# A minibinder interface with an Imm33 domain

The target is an immunity protein Imm33 domain-containing protein from Actinomycetes.

Target sequence: MWFGDLAKAAIVSARVARDGVPAGWLYREDPDHDGDSGWRVFAGDESQEYVDDSANAAVVPLRDLIKAEPALEELFEAPSGSAFERGADGFVKAER

Starting minibinder sequence: STDELLEILQQMTHEEQVRLYEELVRKKESGEGLSDDEEYLYKMLDMIYGPNGRSWLRRRYQQ

Backbone model:
Amino acid sequence: MWFGDLAKAAIVSARVARDGVPAGWLYREDPDHDGDSGWRVFAGDESQEYVDDSANAAVVPLRDLIKAEPALEELFEAPSGSAFERGADGFVKAER
Amino acid sequence: STDELLEILQQMTHEEQVRLYEELVRKKESGEGLSDDEEYLYKMLDMIYGPNGRSWLRRRYQQ
């Protein structure tokens, strides 16, 4: 991972950021600015109503996500347009 | 440092973040200008509270 990337932030569902649920679905889009990693990270159990509420989102640096769940580090190397879903044996590449 | 600014944001409630974001938007629109710290906070909050941030979350999750 490029040395400046871990200081960049993701948009993270409060299920992951505050409730401590492991990431279950994440995707990378083009960043909004140089501090945005482009990653959007969800538990995967959220209803549409839950994610529609901005109170249920947080901005979290990638290093904090990796500290909580080290397996994410290699996923965060994937380019914009990538998506991953938690399966029975770990993360698998998903289509959006 | 930007690490300290992110820690501050993470400790704030949703209502506090919205108030801060609205104040930063007001300052930008008034022509007051933002300090470097304020500009960083604005950019981070805009990811969630800005028009593209909320619109992006709804569109992407609806798949």

All structures and binding effects here are computed estimates that only experiments could confirm.

## Helix 3 and its neighbours

The first design makes the binder replacements His14Glu and Ile48Val, and is predicted to impair binding greatly. In helix 2, Glu14 keeps the histidine's contact with target Ala55 but loses target Ser54. In helix 3, Ile48 lies against target Ser54, Ala57, Ala58 and Val59, and valine, a carbon shorter, misses Ala58. A looser fit may be responsible, as may a new negative charge near an acidic stretch of the target. The starting sequence remains the current lead.

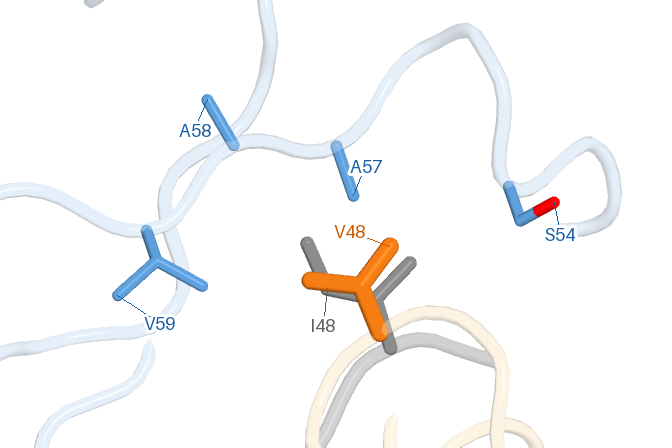
Ile48Val, with the old side chain gray, the new one orange, and target Ser54, Ala57, Ala58 and Val59 blue. These views use one predicted model apiece and draw its polar contacts as dashes; some don't hold up in repeat predictions, and the text doesn't count them.

Met44Gln with Ser55Glu comes out behind in the prediction. Met44, in helix 3, rests on target His33, Gly35 and Val59, and glutamine keeps these partners, hydrogen bonding to the Gly35 backbone. Binder position 55, in helix 4, has no lasting contact in either form, so the contacts leave the decline unexplained.

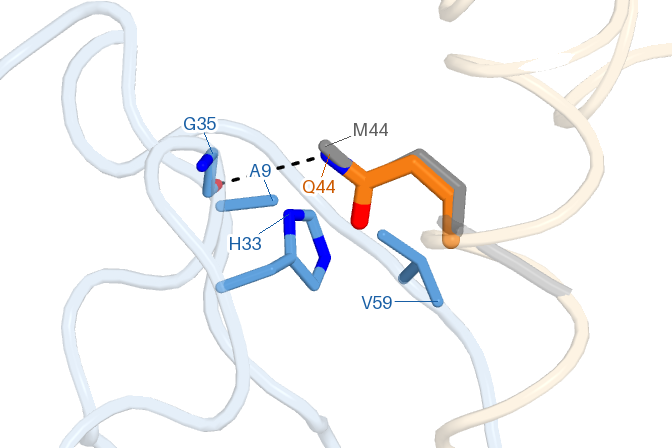
Met44Gln beside target Ala9, His33, Gly35 and Val59.

## Helix 4 and the target's His33 loop

Together, Gln17Lys, Leu57Tyr and Tyr61Arg are predicted to be harmless, though no improvement. Lys17 only grazes target Ala57, while Tyr57 firms up the leucine's faint contact with target Val51. Further along helix 4, Tyr61 lies against target Trp25, Phe42, Glu46 and Val51 and hydrogen bonds to Glu46; arginine leaves this site for target Arg96. New contacts from binder Trp56 to target Ile11 and Ala57 may help compensate.

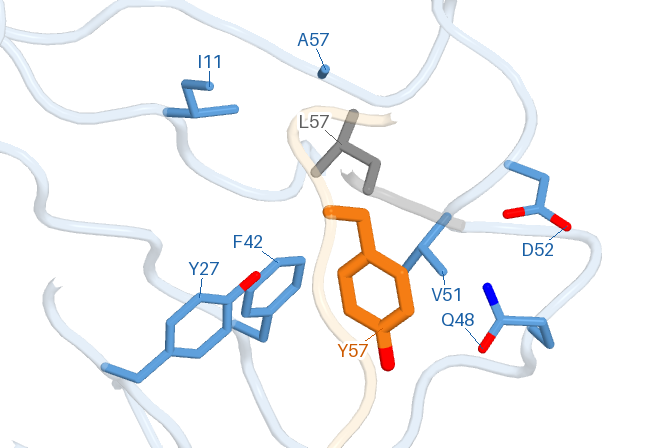
Leu57Tyr among target residues including Ile11, Phe42 and Val51.

A design with Asp3Phe, Met44Ser and Arg58Lys is expected to be a weaker binder. In helix 1, Phe3 trades a salt bridge with target Arg63 for packing against target Ala7, Pro61 and Arg63. The small Ser44 scarcely reaches target His33 and Val59, and Lys58 loosens the contact with target Asp52. Any of these losses could contribute.

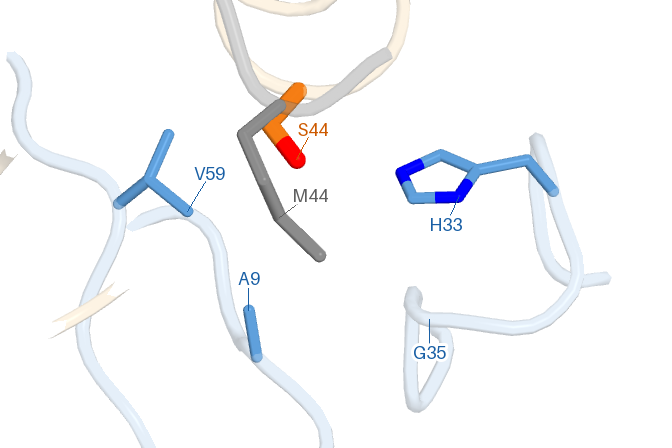
Met44Ser beside target Ala9, His33, Gly35 and Val59.

Gln17Lys and Leu57Tyr, now joined by Tyr61Asn, come out about level with the current lead in the prediction. Lys17 again brushes target Ala57 and Tyr57 meets target Val51, but Asn61 finds no lasting partner and the binder shifts. In this combination, the Tyr61 contacts appear dispensable.

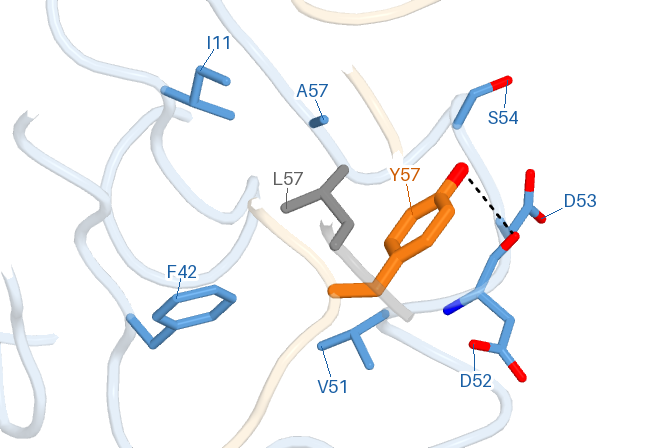
Leu57Tyr with target residues including Ile11, Phe42, Val51 and Ala57.

Met44Gly with Gln62Glu is predicted to be very harmful. The binder cannot be placed reliably on the target, so its new contacts are unknown. Glycine removes the side chain that meets target His33, Gly35 and Val59 and may destabilize helix 3. Binder Gln62, in the tail, only skims target Gln48, although its new charge could also matter.

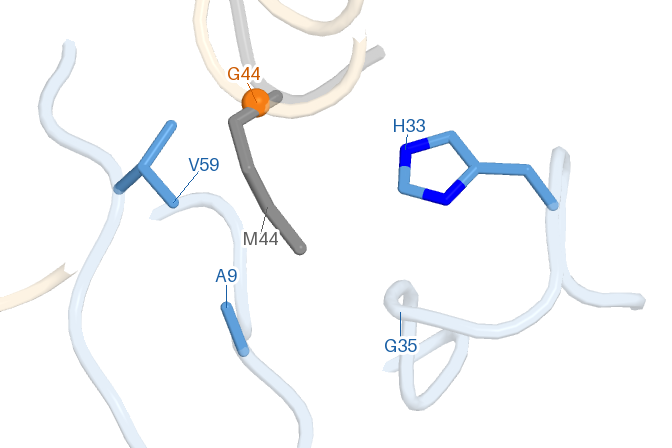
Met44Gly beside target Ala9, His33, Gly35 and Val59.

The pair Gln10Thr and Ile48Val scores below the current lead in the prediction. Thr10 settles against target Pro61, which glutamine only brushes. Val48 retains target Ser54 but loses Ala57, Ala58 and Val59, suggesting that valine is too short to cover this nonpolar strand.

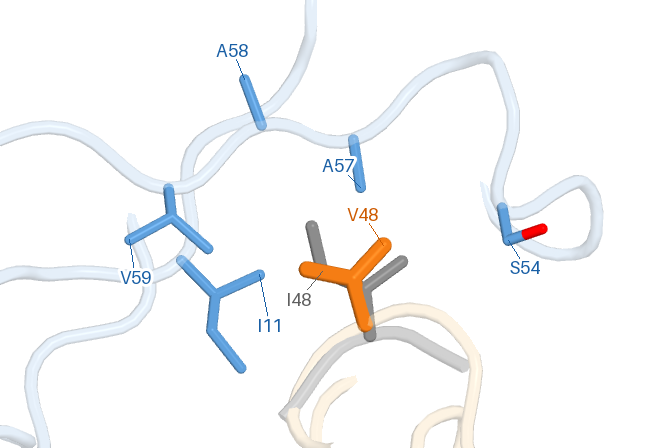
Ile48Val with target Ile11, Ser54, Ala57, Ala58 and Val59.

Arg60Met with Tyr61His leaves predicted binding about unchanged. Arg60 touches target Tyr27 but sits near the like charge of target Arg96, whereas neutral Met60 lies against target Trp25, Phe42, Gly44 and Glu46. His61 hydrogen bonds to the backbone of target Glu46 and Gln48. The new residues seem to share the tyrosine's packing and polar roles.

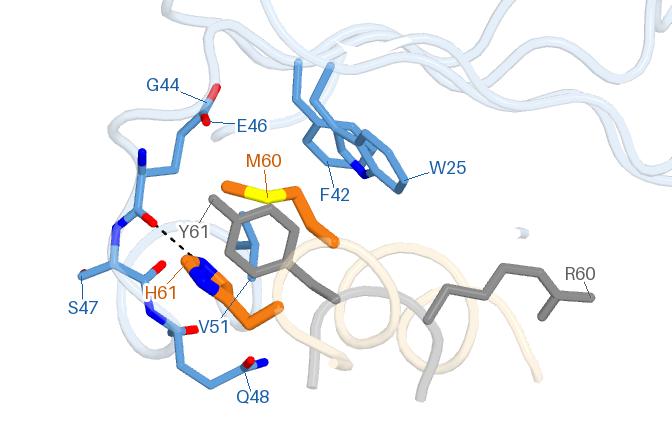
Arg60Met and Tyr61His with target residues including Trp25, Phe42, Glu46 and Gln48.

Combining Ile48Val, Arg60Glu and Tyr61Ile is predicted to impair binding. Val48 again holds only target Ser54, Glu60 has no stable partner, and Ile61 merely grazes target Glu46. Reversing the charge at binder position 60 thus yields no salt bridge with target Arg96, while helices 3 and 4 both give up packing, a plausible source of the decline.

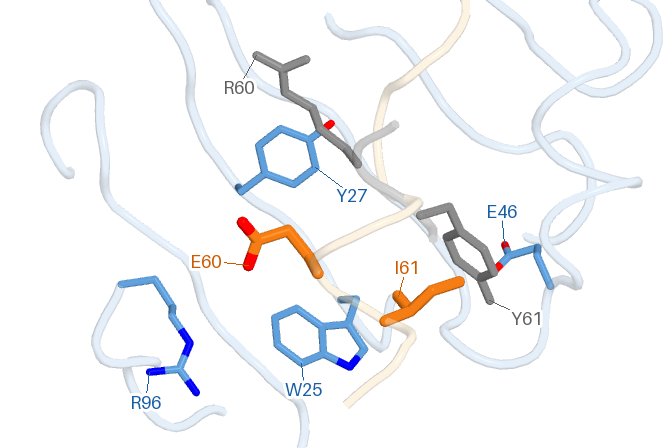
Arg60Glu and Tyr61Ile near target Trp25, Tyr27, Glu46 and Arg96, with the old binder overlaid on the new pose.

## The target surface from Ser54 to Arg63

With Asp3Leu, Leu6Met and Gln10Pro, all in helix 1, the design comes out far behind in the prediction. Leu3 meets target Ala7 but forfeits the salt bridge to target Arg63. Met6 keeps target Pro61 and adds Ala7, Lys8 and Ala9, while Pro10 hardly reaches target Val59. Proline lacks the backbone hydrogen that a helix needs, so distortion and the lost charge pair may outweigh the added packing.

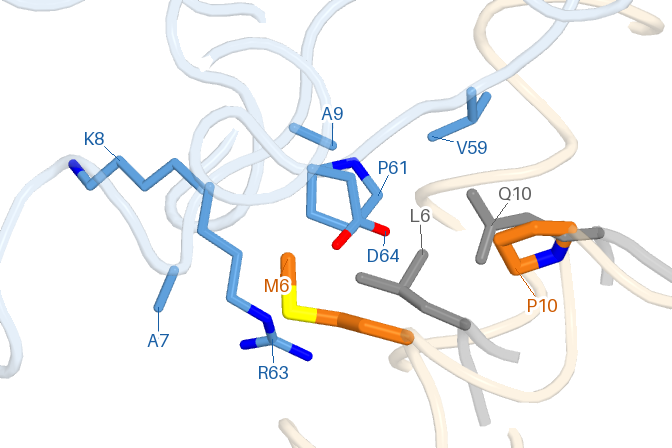
Leu6Met and Gln10Pro with target residues including Ala7, Ala9, Val59 and Pro61.

Leu6Val with Arg54Asn is predicted to be harmful. Val6 preserves the contact with target Pro61, but Asn54 in helix 4 only skims target Ser54, on which arginine rests. Both side chains are shorter, and lost reach at either could be the cause.

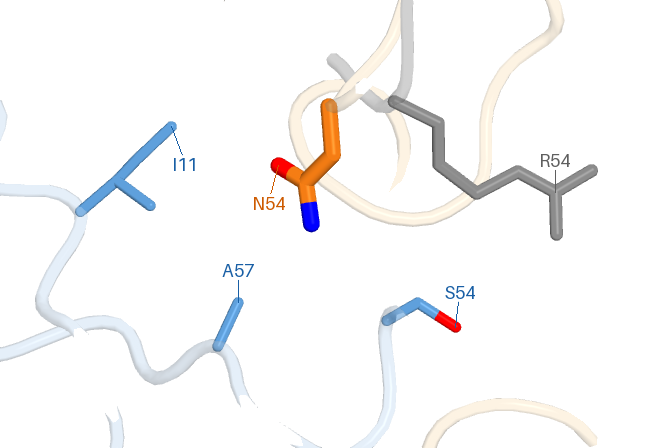
Arg54Asn near target Ile11, Ser54 and Ala57.

Lys43Gly, Ile48Leu and Arg58Leu are expected to give a weaker binder. Gly43 keeps a backbone hydrogen bond to target His33 but loses the lysine's packing there. Leu48 covers target Ala57, Ala58 and Val59 yet misses Ser54, and Leu58 abandons target Asp52. Since leucine and isoleucine are isomers, shape may matter at binder position 48, though its effect is not isolated.

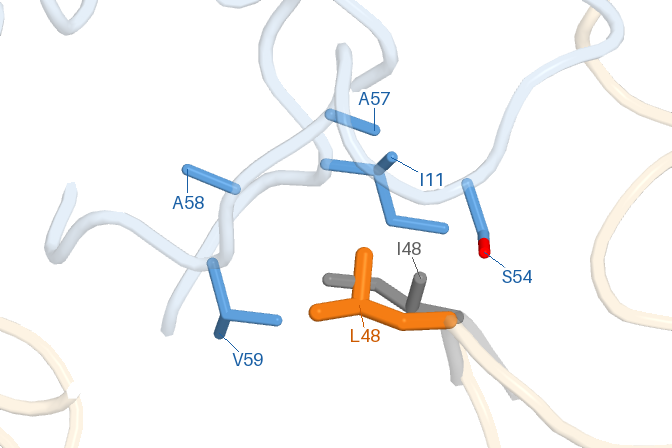
Ile48Leu with target Ile11, Ser54, Ala57, Ala58 and Val59.

In the prediction, Ile48Val, Tyr61Phe and Gln62Met together score below the current lead. Val48 loses the target strand from Ala57 to Val59. Phe61, lacking the tyrosine hydroxyl, makes no persistent contact, and Met62 grazes target Gln48 as glutamine does. The losses at binder positions 48 and 61 seem the likelier causes.

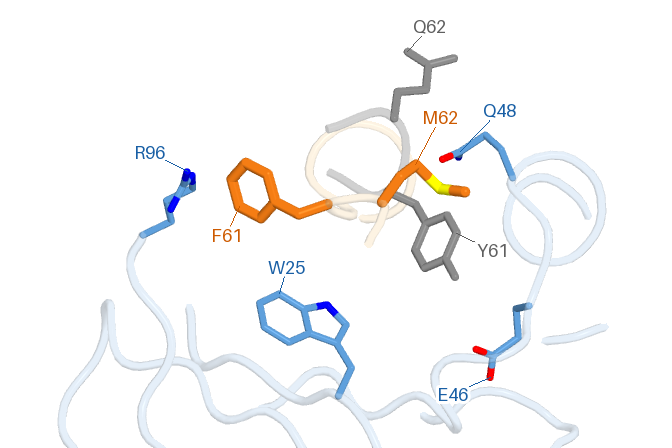
Tyr61Phe and Gln62Met near target Trp25, Glu46, Gln48 and Arg96, with the old binder overlaid on the new pose.

## Helices 3 and 4 and the adjoining loops

Arg60Gly with Gln62Arg is predicted to improve binding, and this design becomes the current lead. Gly60 gives up target Tyr27 and only brushes target Gln48, but it removes a positive charge near target Arg96. Arg62 exchanges a faint contact with target Gln48 for a salt bridge with target Glu85. Less repulsion, new attraction or both could explain the gain.

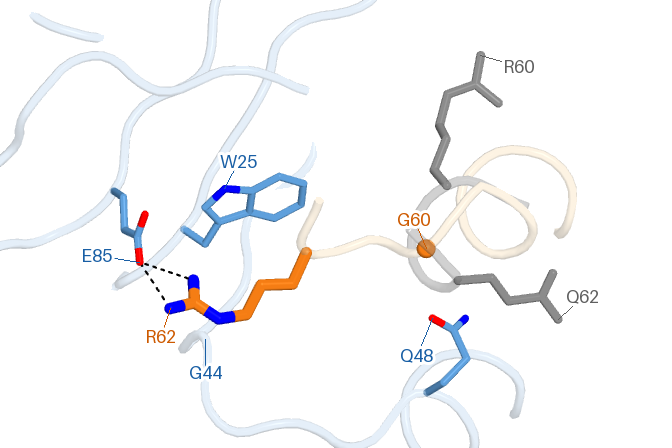
Arg60Gly and Gln62Arg near target Trp25, Gly44, Gln48 and Glu85, with the old binder overlaid on the new pose.

On this background, Met44Gln with Trp56Lys is predicted to impair binding greatly. Gln44 hydrogen bonds to the backbone of target Gly35 but loses target Ala9, which Met44 reaches in the current lead. Trp56 there lies against target Ile11, Arg40 and Phe42; lysine instead forms a salt bridge with target Asp32 and a backbone hydrogen bond to target Tyr27. Binder Tyr61 also loses target Phe42, Gln48 and Val51, so the polar gains may not repay the lost packing.

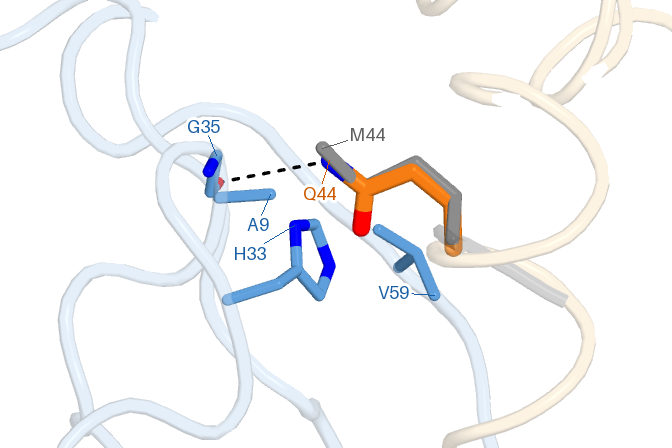
Met44Gln with target Ala9, His33, Gly35 and Val59.

Arg54Met with Trp56Lys comes out behind in the prediction. Met54 rests on target Val51 and Ala57, whereas arginine in the current lead only skims target Asp52 and Ser54. Lys56 finds no stable partner, and losing the tryptophan's cover over target Ile11 and Phe42 may outweigh the methionine's contacts.

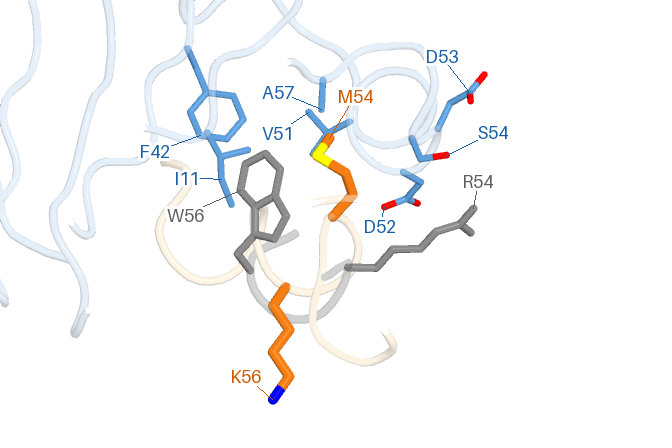
Arg54Met and Trp56Lys among target residues including Ile11, Phe42, Val51 and Ala57.

A design with Met44Gln, Gly50Ser and Trp56Lys is expected to be a stronger binder, and all three replacements pass into the current lead. Unlike methionine, Gln44 hydrogen bonds to target His33 and the Gly35 backbone. Lys56 pairs with target Asp32, and binder Leu57 takes over the tryptophan's place on target Ile11, Arg40 and Phe42, although binder Arg62 loses its salt bridge.

Only Gly50Ser separates this design from the unfavorable Met44Gln and Trp56Lys pair, so it accounts for the predicted reversal in this setting. Neither glycine nor serine makes a lasting target contact. Serine may restrict the loop between helices 3 and 4 and so position their side chains better.

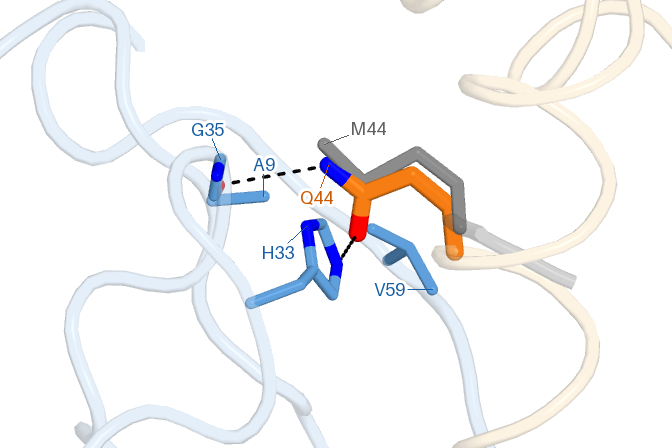
Met44Gln alongside target Ala9, His33, Gly35 and Val59.

## The target surface around Ile11 and Trp25

Met47Leu, Tyr61Arg and Gln63Arg together are predicted to be very harmful. Leu47 keeps target Ile11, Asp32 and Asp36 but loses His33. Arg61 leaves the tyrosine's site and only grazes target Glu95 and Arg96, while binder Arg63 loses the glutamine's contact with target Trp25. The binder shifts, and its Arg58 loses a salt bridge with target Asp52, suggesting that the disruption spreads beyond the replaced residues.

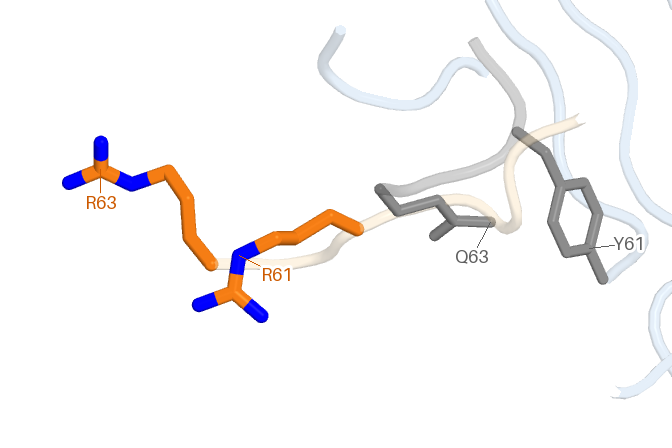
Tyr61Arg and Gln63Arg, with the old binder overlaid on the new pose and no target residue near enough to draw.

With Gln44Ala, Leu57Tyr and Tyr61Phe, the design scores far below the current lead in the prediction. Ala44 cannot make the glutamine's hydrogen bonds. Tyr57 keeps target Ile11 and Phe42 but exchanges Arg40 for Val51, and Phe61 keeps target Trp25 and Val51 but loses Phe42 and the hydrogen bonds to Glu46. The binder shifts, and the lost polar anchors on both helices may explain the decline.

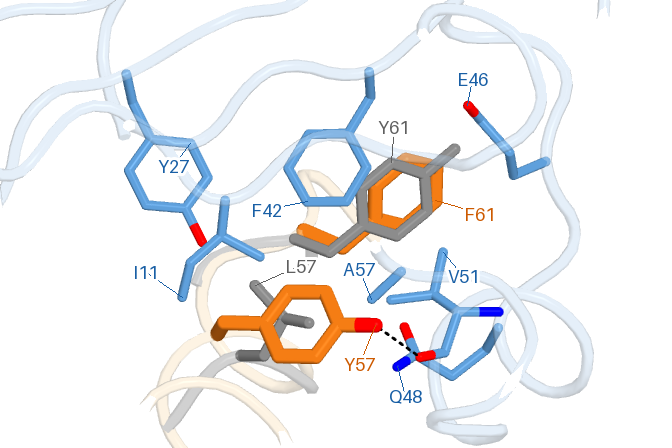
Leu57Tyr and Tyr61Phe with target residues including Ile11, Tyr27, Phe42, Glu46 and Val51.

## The whole interface

The best design overall carries Met44Gln, Gly50Ser, Trp56Lys, Arg60Gly and Gln62Arg. It is expected to be a much stronger binder than the start, and its interface is modelled with confidence.

Final sequence: STDELLEILQQMTHEEQVRLYEELVRKKESGEGLSDDEEYLYKQLDMIYSPNGRSKLRRGYRQ

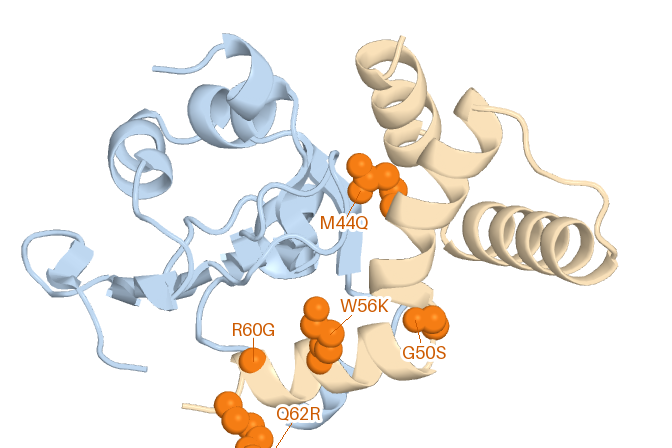
The final complex, with the target pale blue, the binder pale orange and side chains that differ from the start as orange spheres.

The predictions favor an interface carried mainly by helices 3 and 4. Its nonpolar part has binder Ile48 on target Ala57 to Val59, binder Met47 on target Ile11 and His33, and binder Leu57 on target Ile11 and Phe42. Binder Tyr61 brings a ring to target Trp25 and hydrogen bonds to target Glu46, although some early combinations tolerate its loss. Binder position 44 appears to need a long side chain reaching target His33 and Val59. Glutamine there and lysine at position 56 are favored only in the design that also has Ser50 in the connecting loop.

Around this core, the predictions favor complementary charges: binder Asp3 with target Arg63, binder Lys56 with target Asp32, and binder Arg58 with target Asp52. They also favor Gly60 together with Arg62 in the binder, which removes a like charge beside target Arg96. They disfavor designs that shrink binder position 44, replace Ile48 with valine or leucine, put proline in helix 1, or remove Trp56 without another residue covering its site, although each of these changes is seen only alongside others.